# Designing a minibinder against peptidyl-tRNA hydrolase

The target is peptidyl-tRNA hydrolase: MKQVIVVRSDLEMSKGKIAAQVAHASVIAAFEAYYNHREWFNEWWNSGQKKIVVKVRGEEELVKIYMEAISNGLPASIVRDAGLTELPPGTITAVAIGPAPDDRVDKLTGGLKLL

The starting binder is: GYTFEELVDLEEELLEEMGREAKAGETKVSAKVLKLIKKLKEIAKELVEKYKKNIKTEEEEDEFDFAESMEQAAEEMLEIIKAQ

This is the structural model for those sequences.
């Protein structure tokens, strides 16, 4: 079981902003699993809550990964920034996939570089 | 008013309660988890408004960004529950 959080490398975000976006994406996807995939959430929680942060170059790739995750029945989240600091309103900043079986998550994210 | 540390503690409490349910093998969303989500939203929203008026340091900006993210996360959790 693992969760992979995908961030954009093409945005100029401070380290604190990146961390906040990752945390937001992670919590929502975990809650999605807690609510709709409880057995995956329970195993992930009890086995150490593995999280990996990776990057993509732009919004189009990020949205594509999110849509593929949803169409494959995986717990997933997509984060839009409110635009109060640093970024325009509605900027898509992060997607989280899982917690879910490693092989299911790897099919979508296995080729991406670590942040 | 609420502090940034109280927000962090509340998010940890929510995750710990979800984890206690996971360790117990529970499959239903408890009233306690729902109550914690609503409280998280309340506290995060208050801090977002407080910081909007008085951001002067990078640390305060980071705390604002976190509070904003947690307010949005709590709202999304409630929407997930409402949808089914």
């Amino acid at each position: 079981m693992k969760q992979v959080i995908v961030v954009r490398s093409d945005l100029e975000m401070s380290k604190g902003k990146i961390a906040a976006q990752v945390a937001h994406a992670s919590v929502i996807a975990a809650f999605e699993a807690y609510y709709n995939h409880r057995e995956w959430f329970n195993e992930w929680w009890n086995s150490g809550q593995k999280k990996i942060v990776v990057k993509v170059r732009g919004e189009e790739e990020l949205v594509k990964i999110y849509m593929e995750a949803i169409s494959n029945g995986l717990p997933a989240s997509i984060v839009r920034d409110a635009g109060l600091t640093e970024l325009p309103p509605g900027t898509i900043t992060a997607v989280a996939i899982g917690p879910a079986p490693d092989d299911r998550v790897d099919k979508l994210t296995g080729g991406l570089k670590l942040l | 008013g609420y502090t940034f540390e109280e927000l962090v503690d509340l998010e940890e409490e929510l995750l710990e309660e979800m984890g206690r349910e996971a360790k117990a093998g529970e499959t239903k969303v408890s009233a306690k988890v729902l109550k914690l989500i609503k409280k998280l939203k309340e506290i995060a929203k208050e801090l977002v408004e407080k910081y909007k008026k008085n951001i002067k340091t990078e640390e305060e900006e980071d705390e604002f960004d976190f509070a904003e993210s947690m307010e949005q996360a709590a709202e999304e959790m409630l929407e997930i529950i409402k949808a089914q």

All structures and binding changes described here are computed predictions, not experimental observations.

## 1. What does L15K + K28F do to the starting binder?

Its ranking hardly moves, and the start remains the current lead. Position 15, in helix 1, only grazes the target's W45 with either side chain. Loop residue F28 gains a hydrogen bond to the target's R38, but through backbone, which needs no aromatic ring.

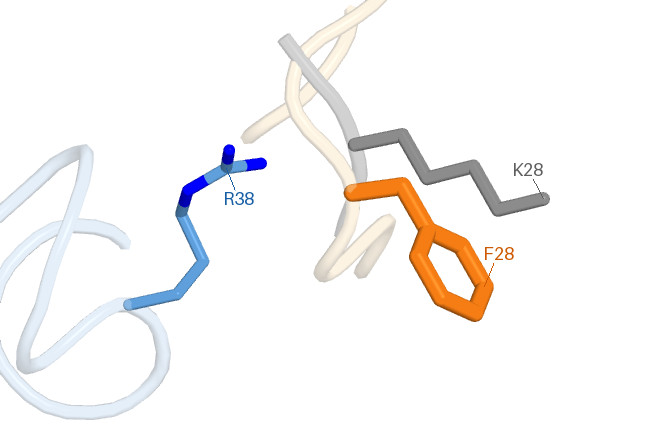
K28F beside the target's R38, with the old side chain gray, the new one orange and target residues blue. In every panel, a dashed line is a polar contact in that particular model; the description keeps to bonds found in a majority of the models.

## 2. How does A22V + D65S fare?

It ranks lower, and the model cannot place the binder confidently. A22 had rested against the target's F41, N42 and W45, while D65, in helix 3, made a salt bridge to K17 and a hydrogen bond to T85. Losing that charge may be costly, though neither substitution is tested alone.

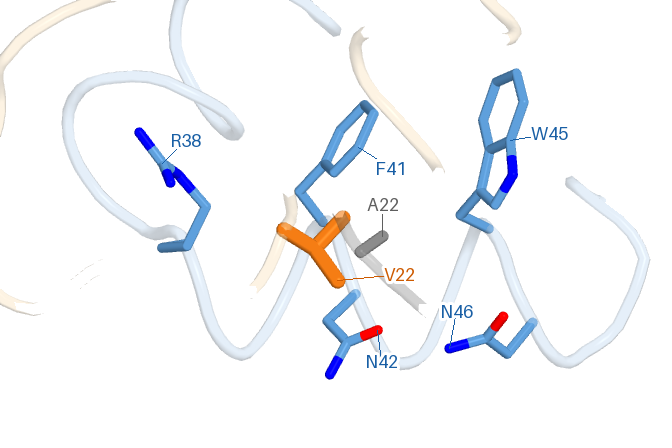
A22V with the target's R38, F41, N42, W45 and N46.

## 3. Does E21D matter?

Predicted binding is far stronger, making this the current lead. Both acids at this helix 1 position hydrogen-bond to the target's Y34 and lie against it. The shorter aspartate may hold that arrangement with less flexibility, but the contacts do not explain so large a gain.

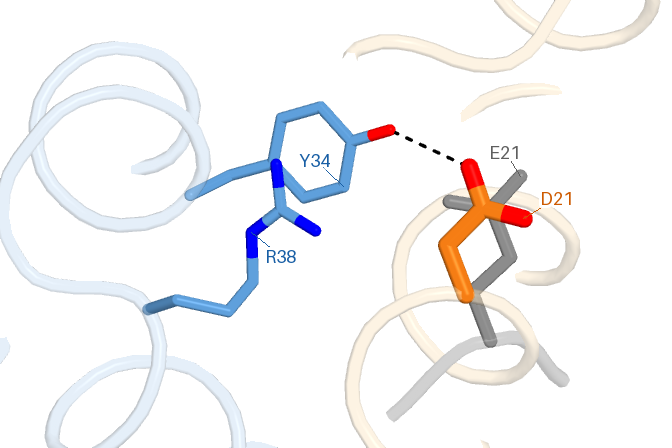
E21D with the target's Y34 and R38.

## 4. What comes of E12D + G19A?

The pair is predicted to be advantageous and is carried forward. Position 12 has no lasting target contact either way. G19 only skimmed the target's F41 and W45, whereas A19 sits against W45. The added methyl could both cover the ring and steady helix 1, although D12 may also contribute.

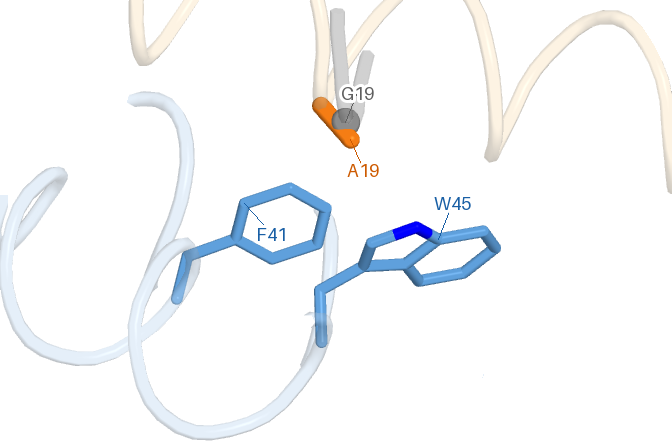
G19A with the target's F41 and W45.

## 5. Where does Q72H rank?

It falls below the current lead. In helix 3, Q72 lay against the target's H24; the histidine touches A82 instead. A flexible amide seems to suit this spot better than a rigid ring.

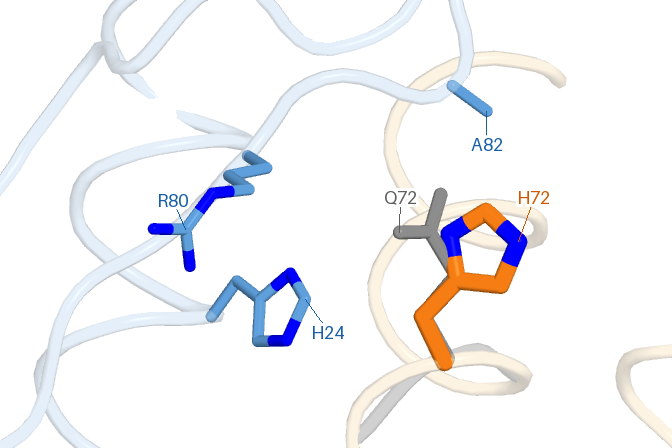
Q72H with the target's H24, R80 and A82.

## 6. What is the effect of F64I + I81V?

Predicted binding weakens, so the pair is dropped. F64 covered the target's L84 and T85, a contact isoleucine fails to maintain, while V81 still meets the target's F31. Elsewhere in helix 3, F66, S69 and M70 lose packing against the target's A20 and A23. Removing the ring at 64 is the likelier cause.

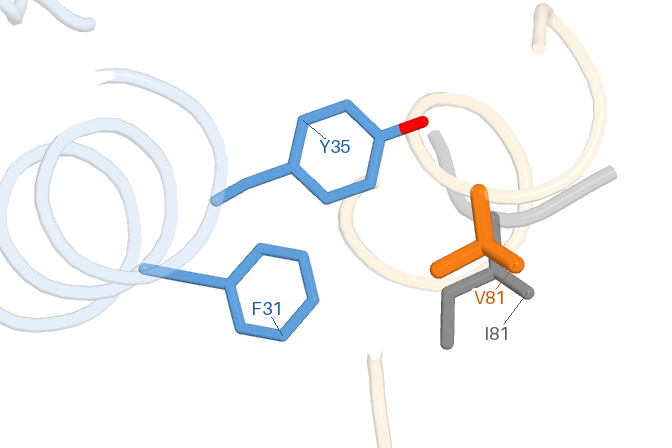
I81V with the target's F31 and Y35.

## 7. And I80T?

This substitution is predicted to be damaging. Late in helix 3, threonine touches the target's F31 and Y35 just as isoleucine did. Being shorter and less favorable in a helix, it may cover those rings less well.

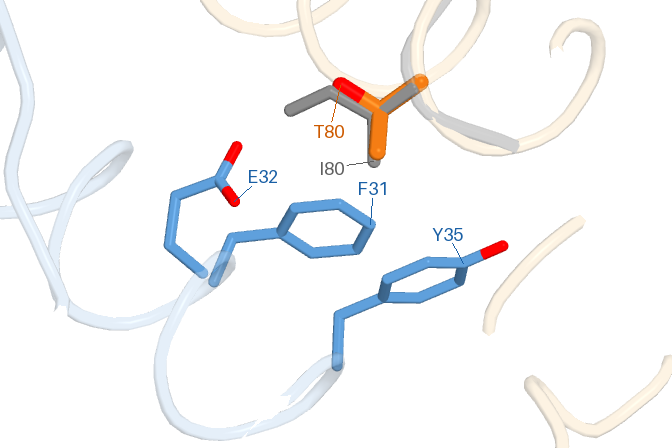
I80T with the target's F31, E32 and Y35.

## 8. What happens with S69I?

The design ranks far lower, with no reliable bound arrangement. S69 fitted against the target's A20 and H24 and hydrogen-bonded to the backbone of A20. Helix 3 probably comes too close to the target here to admit a bulky, branched side chain.

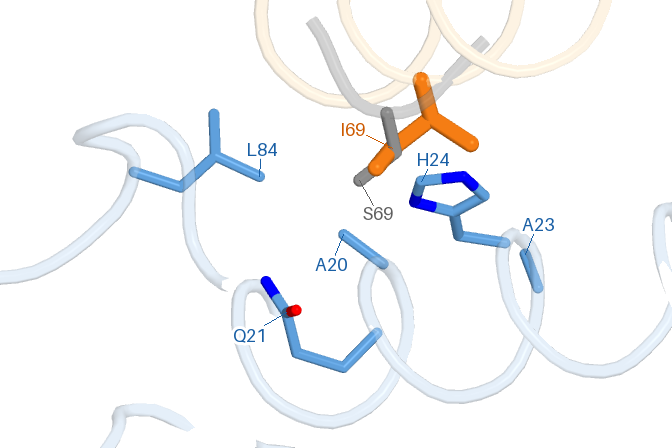
S69I with the target's A20, Q21, A23, H24 and L84.

## 9. How does E76I compare?

Predicted binding is much weaker. Isoleucine keeps this helix 3 position against the target's I28 but cannot reproduce glutamate's hydrogen bond to H24. The binder's S69 and M77 also lose some packing, suggesting that the carboxylate helps seat the helix.

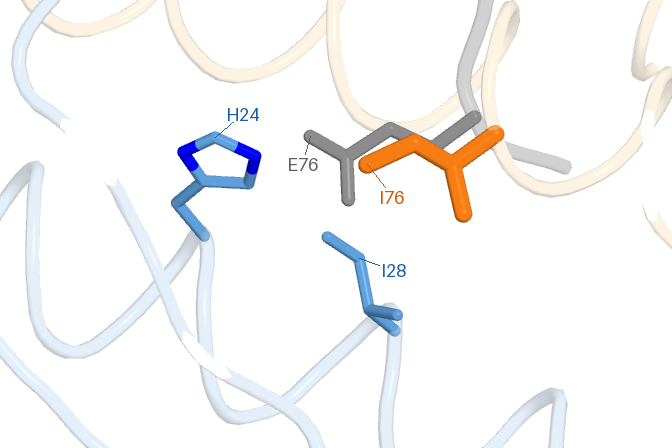
E76I with the target's H24 and I28.

## 10. What follows from E11W + A19H + I37L + E76S?

Together they rank well below the current lead. W11 reaches the target's V27, and H19 hydrogen-bonds to N42, W45 and N46. However, L37 in helix 2 lets go of the target's F31, and S76 loses the bond to H24. That last loss echoes trial 9, though the blame cannot be assigned.

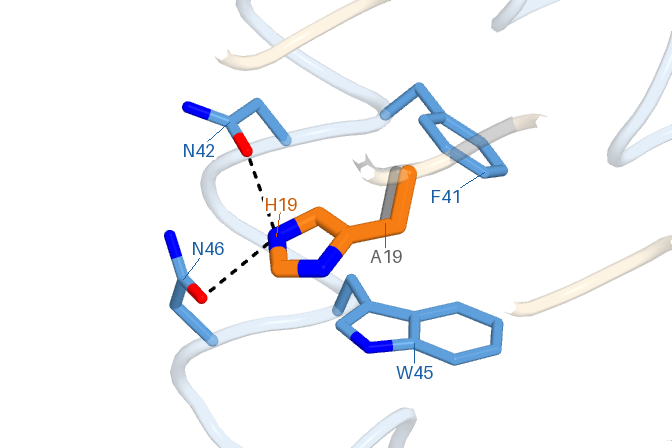
A19H with the target's F41, N42, W45 and N46.

## 11. What does E11A + A73Q change?

The pair is predicted to be severely damaging. A11 gives up only a glancing contact with the target's V27. In helix 3, Q73 touches the target's H24 as well as I28, which alanine already met, while F64 slips off T85. The larger side chain may be crowding a close fit.

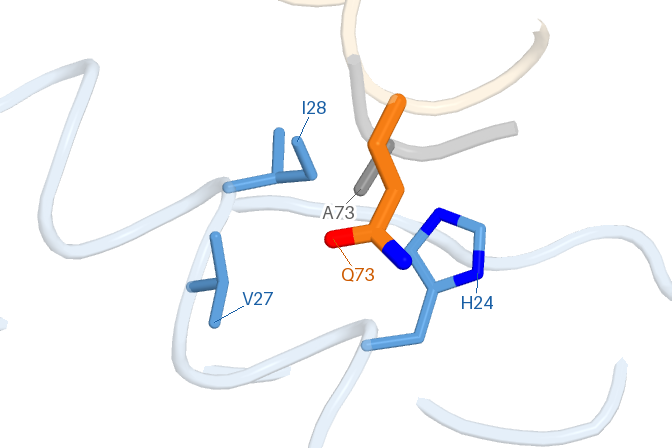
A73Q with the target's H24, V27 and I28.

## 12. How does the binder respond to A19L + D65S + S69G + A73L?

Its ranking drops sharply, and its placement becomes uncertain. The set enlarges the alanines facing the target's W45 and I28, removes the salt bridge to K17, and strips away the side chain facing A20 and H24. Any of these could matter, though D65S was also present when placement failed in trial 2.

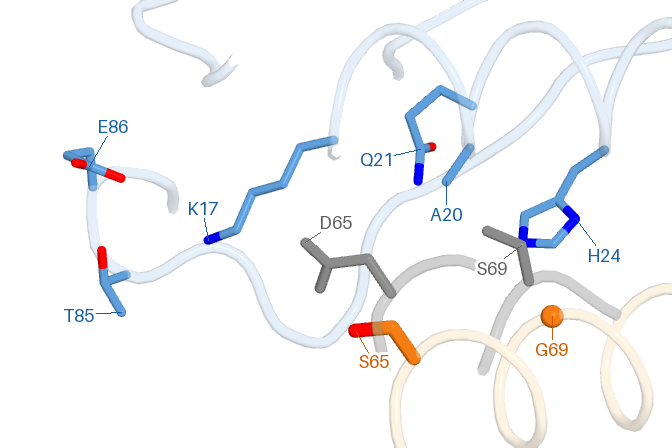
D65S + S69G with the target's K17, A20, Q21, H24, T85 and E86.

## 13. What about E68I + S69A?

Predicted binding strengthens, and this becomes the current lead. I68 keeps contact with the target's L84 while removing a negative charge near D81. A69 still fits against the target's A20 and H24, so serine's hydrogen bond appears dispensable. The binder's Q72 also gains a bond to the backbone of the target's R80. Reduced repulsion and a small, helix-friendly residue could each help.

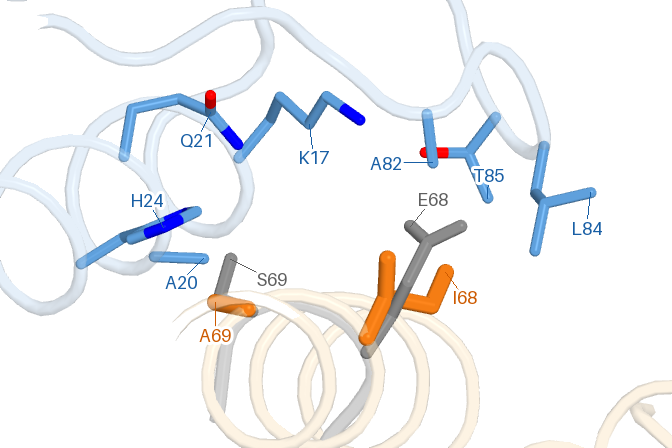
E68I + S69A with the target's K17, A20, Q21, H24, A82, L84 and T85.

## 14. What does E11Y + M77W bring?

It ranks far lower. Y11 settles against the target's V27, and W77, in helix 3, meets the same V27, I28 and F31 as methionine did. The binder's V33, D65 and I80 lose some packing, so the added bulk may shift the interface.

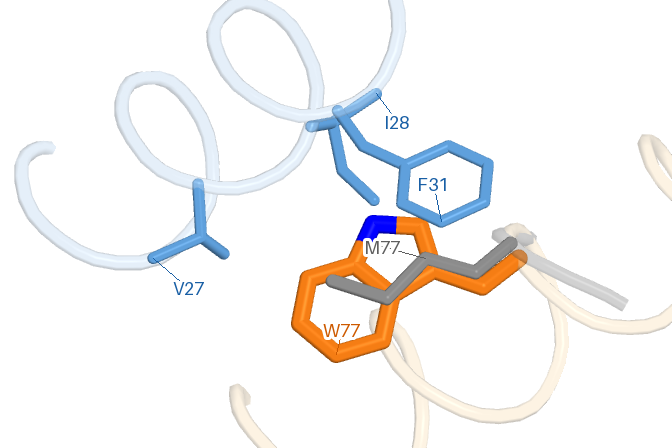
M77W with the target's V27, I28 and F31.

## 15. Does L15M make a difference?

It is predicted to be tolerated, with no clear gain, so L15 stays. Both side chains lie against the target's W45, which apparently accepts either hydrophobic partner.

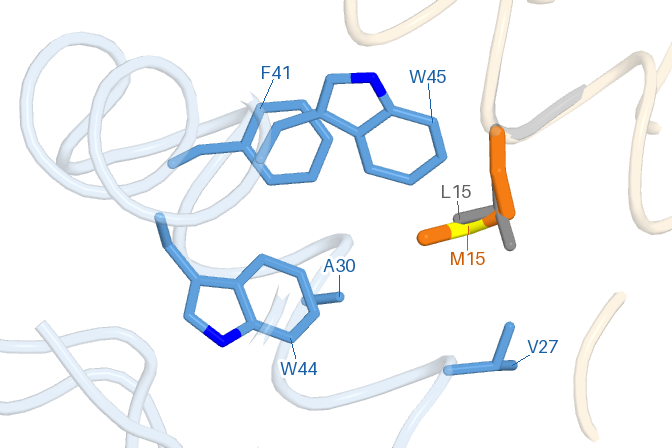
L15M with the target's V27, A30, F41, W44 and W45.

## 16. How does L15K + E16V + A69S + E76Q turn out?

Predicted binding is considerably weaker. K15 still meets the target's W45, but V16 scarcely reaches it. S69 regains its bond to the target's A20 backbone, and Q76 retains the bond to H24. The contacts explain little; losing the charge at 76 or placing valine in helix 1 might be responsible.

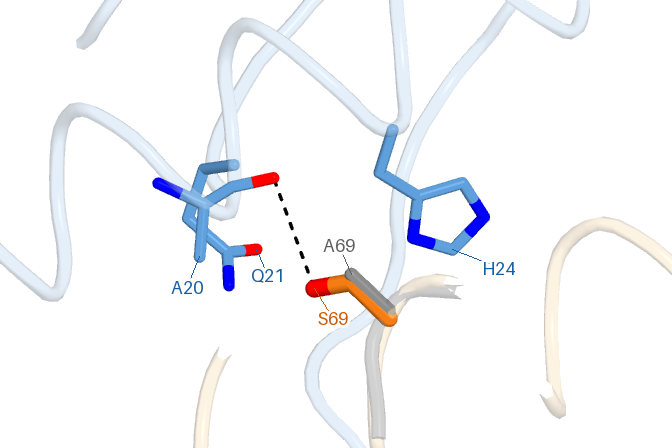
A69S with the target's A20, Q21 and H24.

## 17. What results from L10V + A22V + E61R + I80K?

The set ranks higher and becomes the current lead. K80 keeps its packing against the target's F31, E32 and Y35 and adds a salt bridge to E32. R61, in helix 3, newly reaches the target's T85. V22 trades the target's F41 for Y34, while position 10 remains out of steady contact.

The charge pairing is a plausible source of the gain, but is not isolated. Since valine can evidently fit at 22, suspicion for trial 2 shifts further toward D65S.

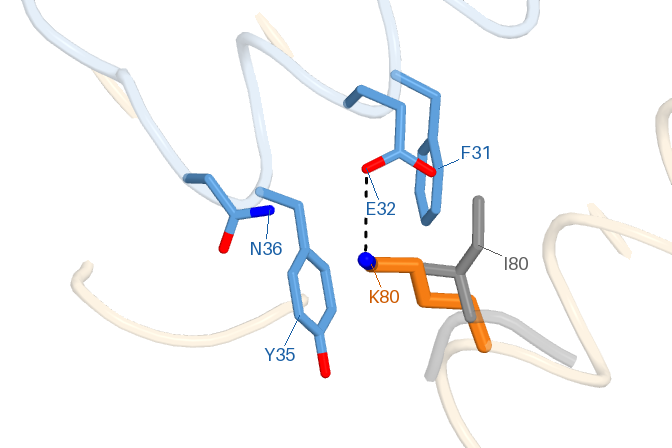
I80K with the target's F31, E32, Y35 and N36.

## 18. Where does A19L + E26M + R61Q + K80E land?

It ranks far below the current lead and is discarded. L19 touches the target's F41 as well as W45, and M26 keeps the loop's backbone bond to R38. But Q61, F64 and D65 all lose contact with the target's T85, and E80 puts a like charge beside E32. Replacing attraction with repulsion probably contributes.

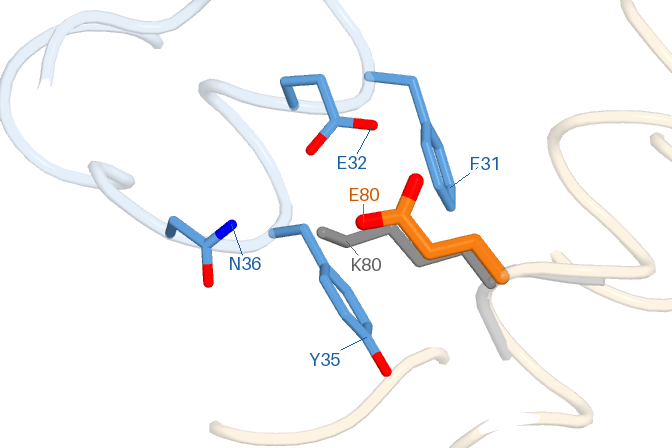
K80E with the target's F31, E32, Y35 and N36.

## What this target wants from a binder

The best design comes from trial 17 and ranks far above the start, with a confidently modelled interface. It carries L10V + E12D + G19A + E21D + A22V + E61R + E68I + S69A + I80K.

Its sequence is: GYTFEELVDVEDELLEEMARDVKAGETKVSAKVLKLIKKLKEIAKELVEKYKKNIKTEEERDEFDFAIAMEQAAEEMLEKIKAQ

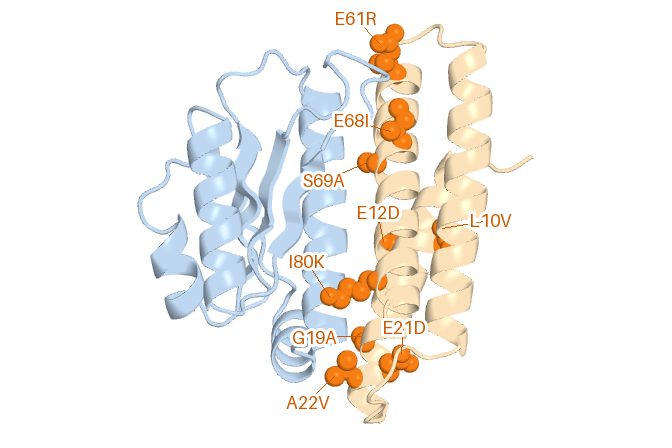
The final complex, with the target pale blue, the binder pale orange and side chains that differ from the start as orange spheres.

In helix 1, the predictions favor aspartate at 21, bonded to the target's Y34; this is the only gain traced to a single substitution. Leucine or methionine at 15 and alanine at 19 suit the target's W45.

Along helix 3, they favor small residues at 69 and 73, facing the target's A20, H24 and I28. Phenylalanine at 64 and isoleucine at 68 cover the target's L84, and flexible methionine at 77 lies against I28 and F31. The preferred polar pairings are binder D65 with target K17 and T85, binder Q72 and E76 with target H24, and binder K80 with target E32. Arginine at 61 extends the contact with T85.

The predictions argue against bulk at 69, histidine at 72, threonine at 80 and replacing the glutamate at 76. Less certainly, because these came in combinations, they discourage enlarging 19, 73 or 77, removing D65 or F64, and placing acids beside the target's D81 or E32. Added contacts alone are no guarantee of stronger predicted binding.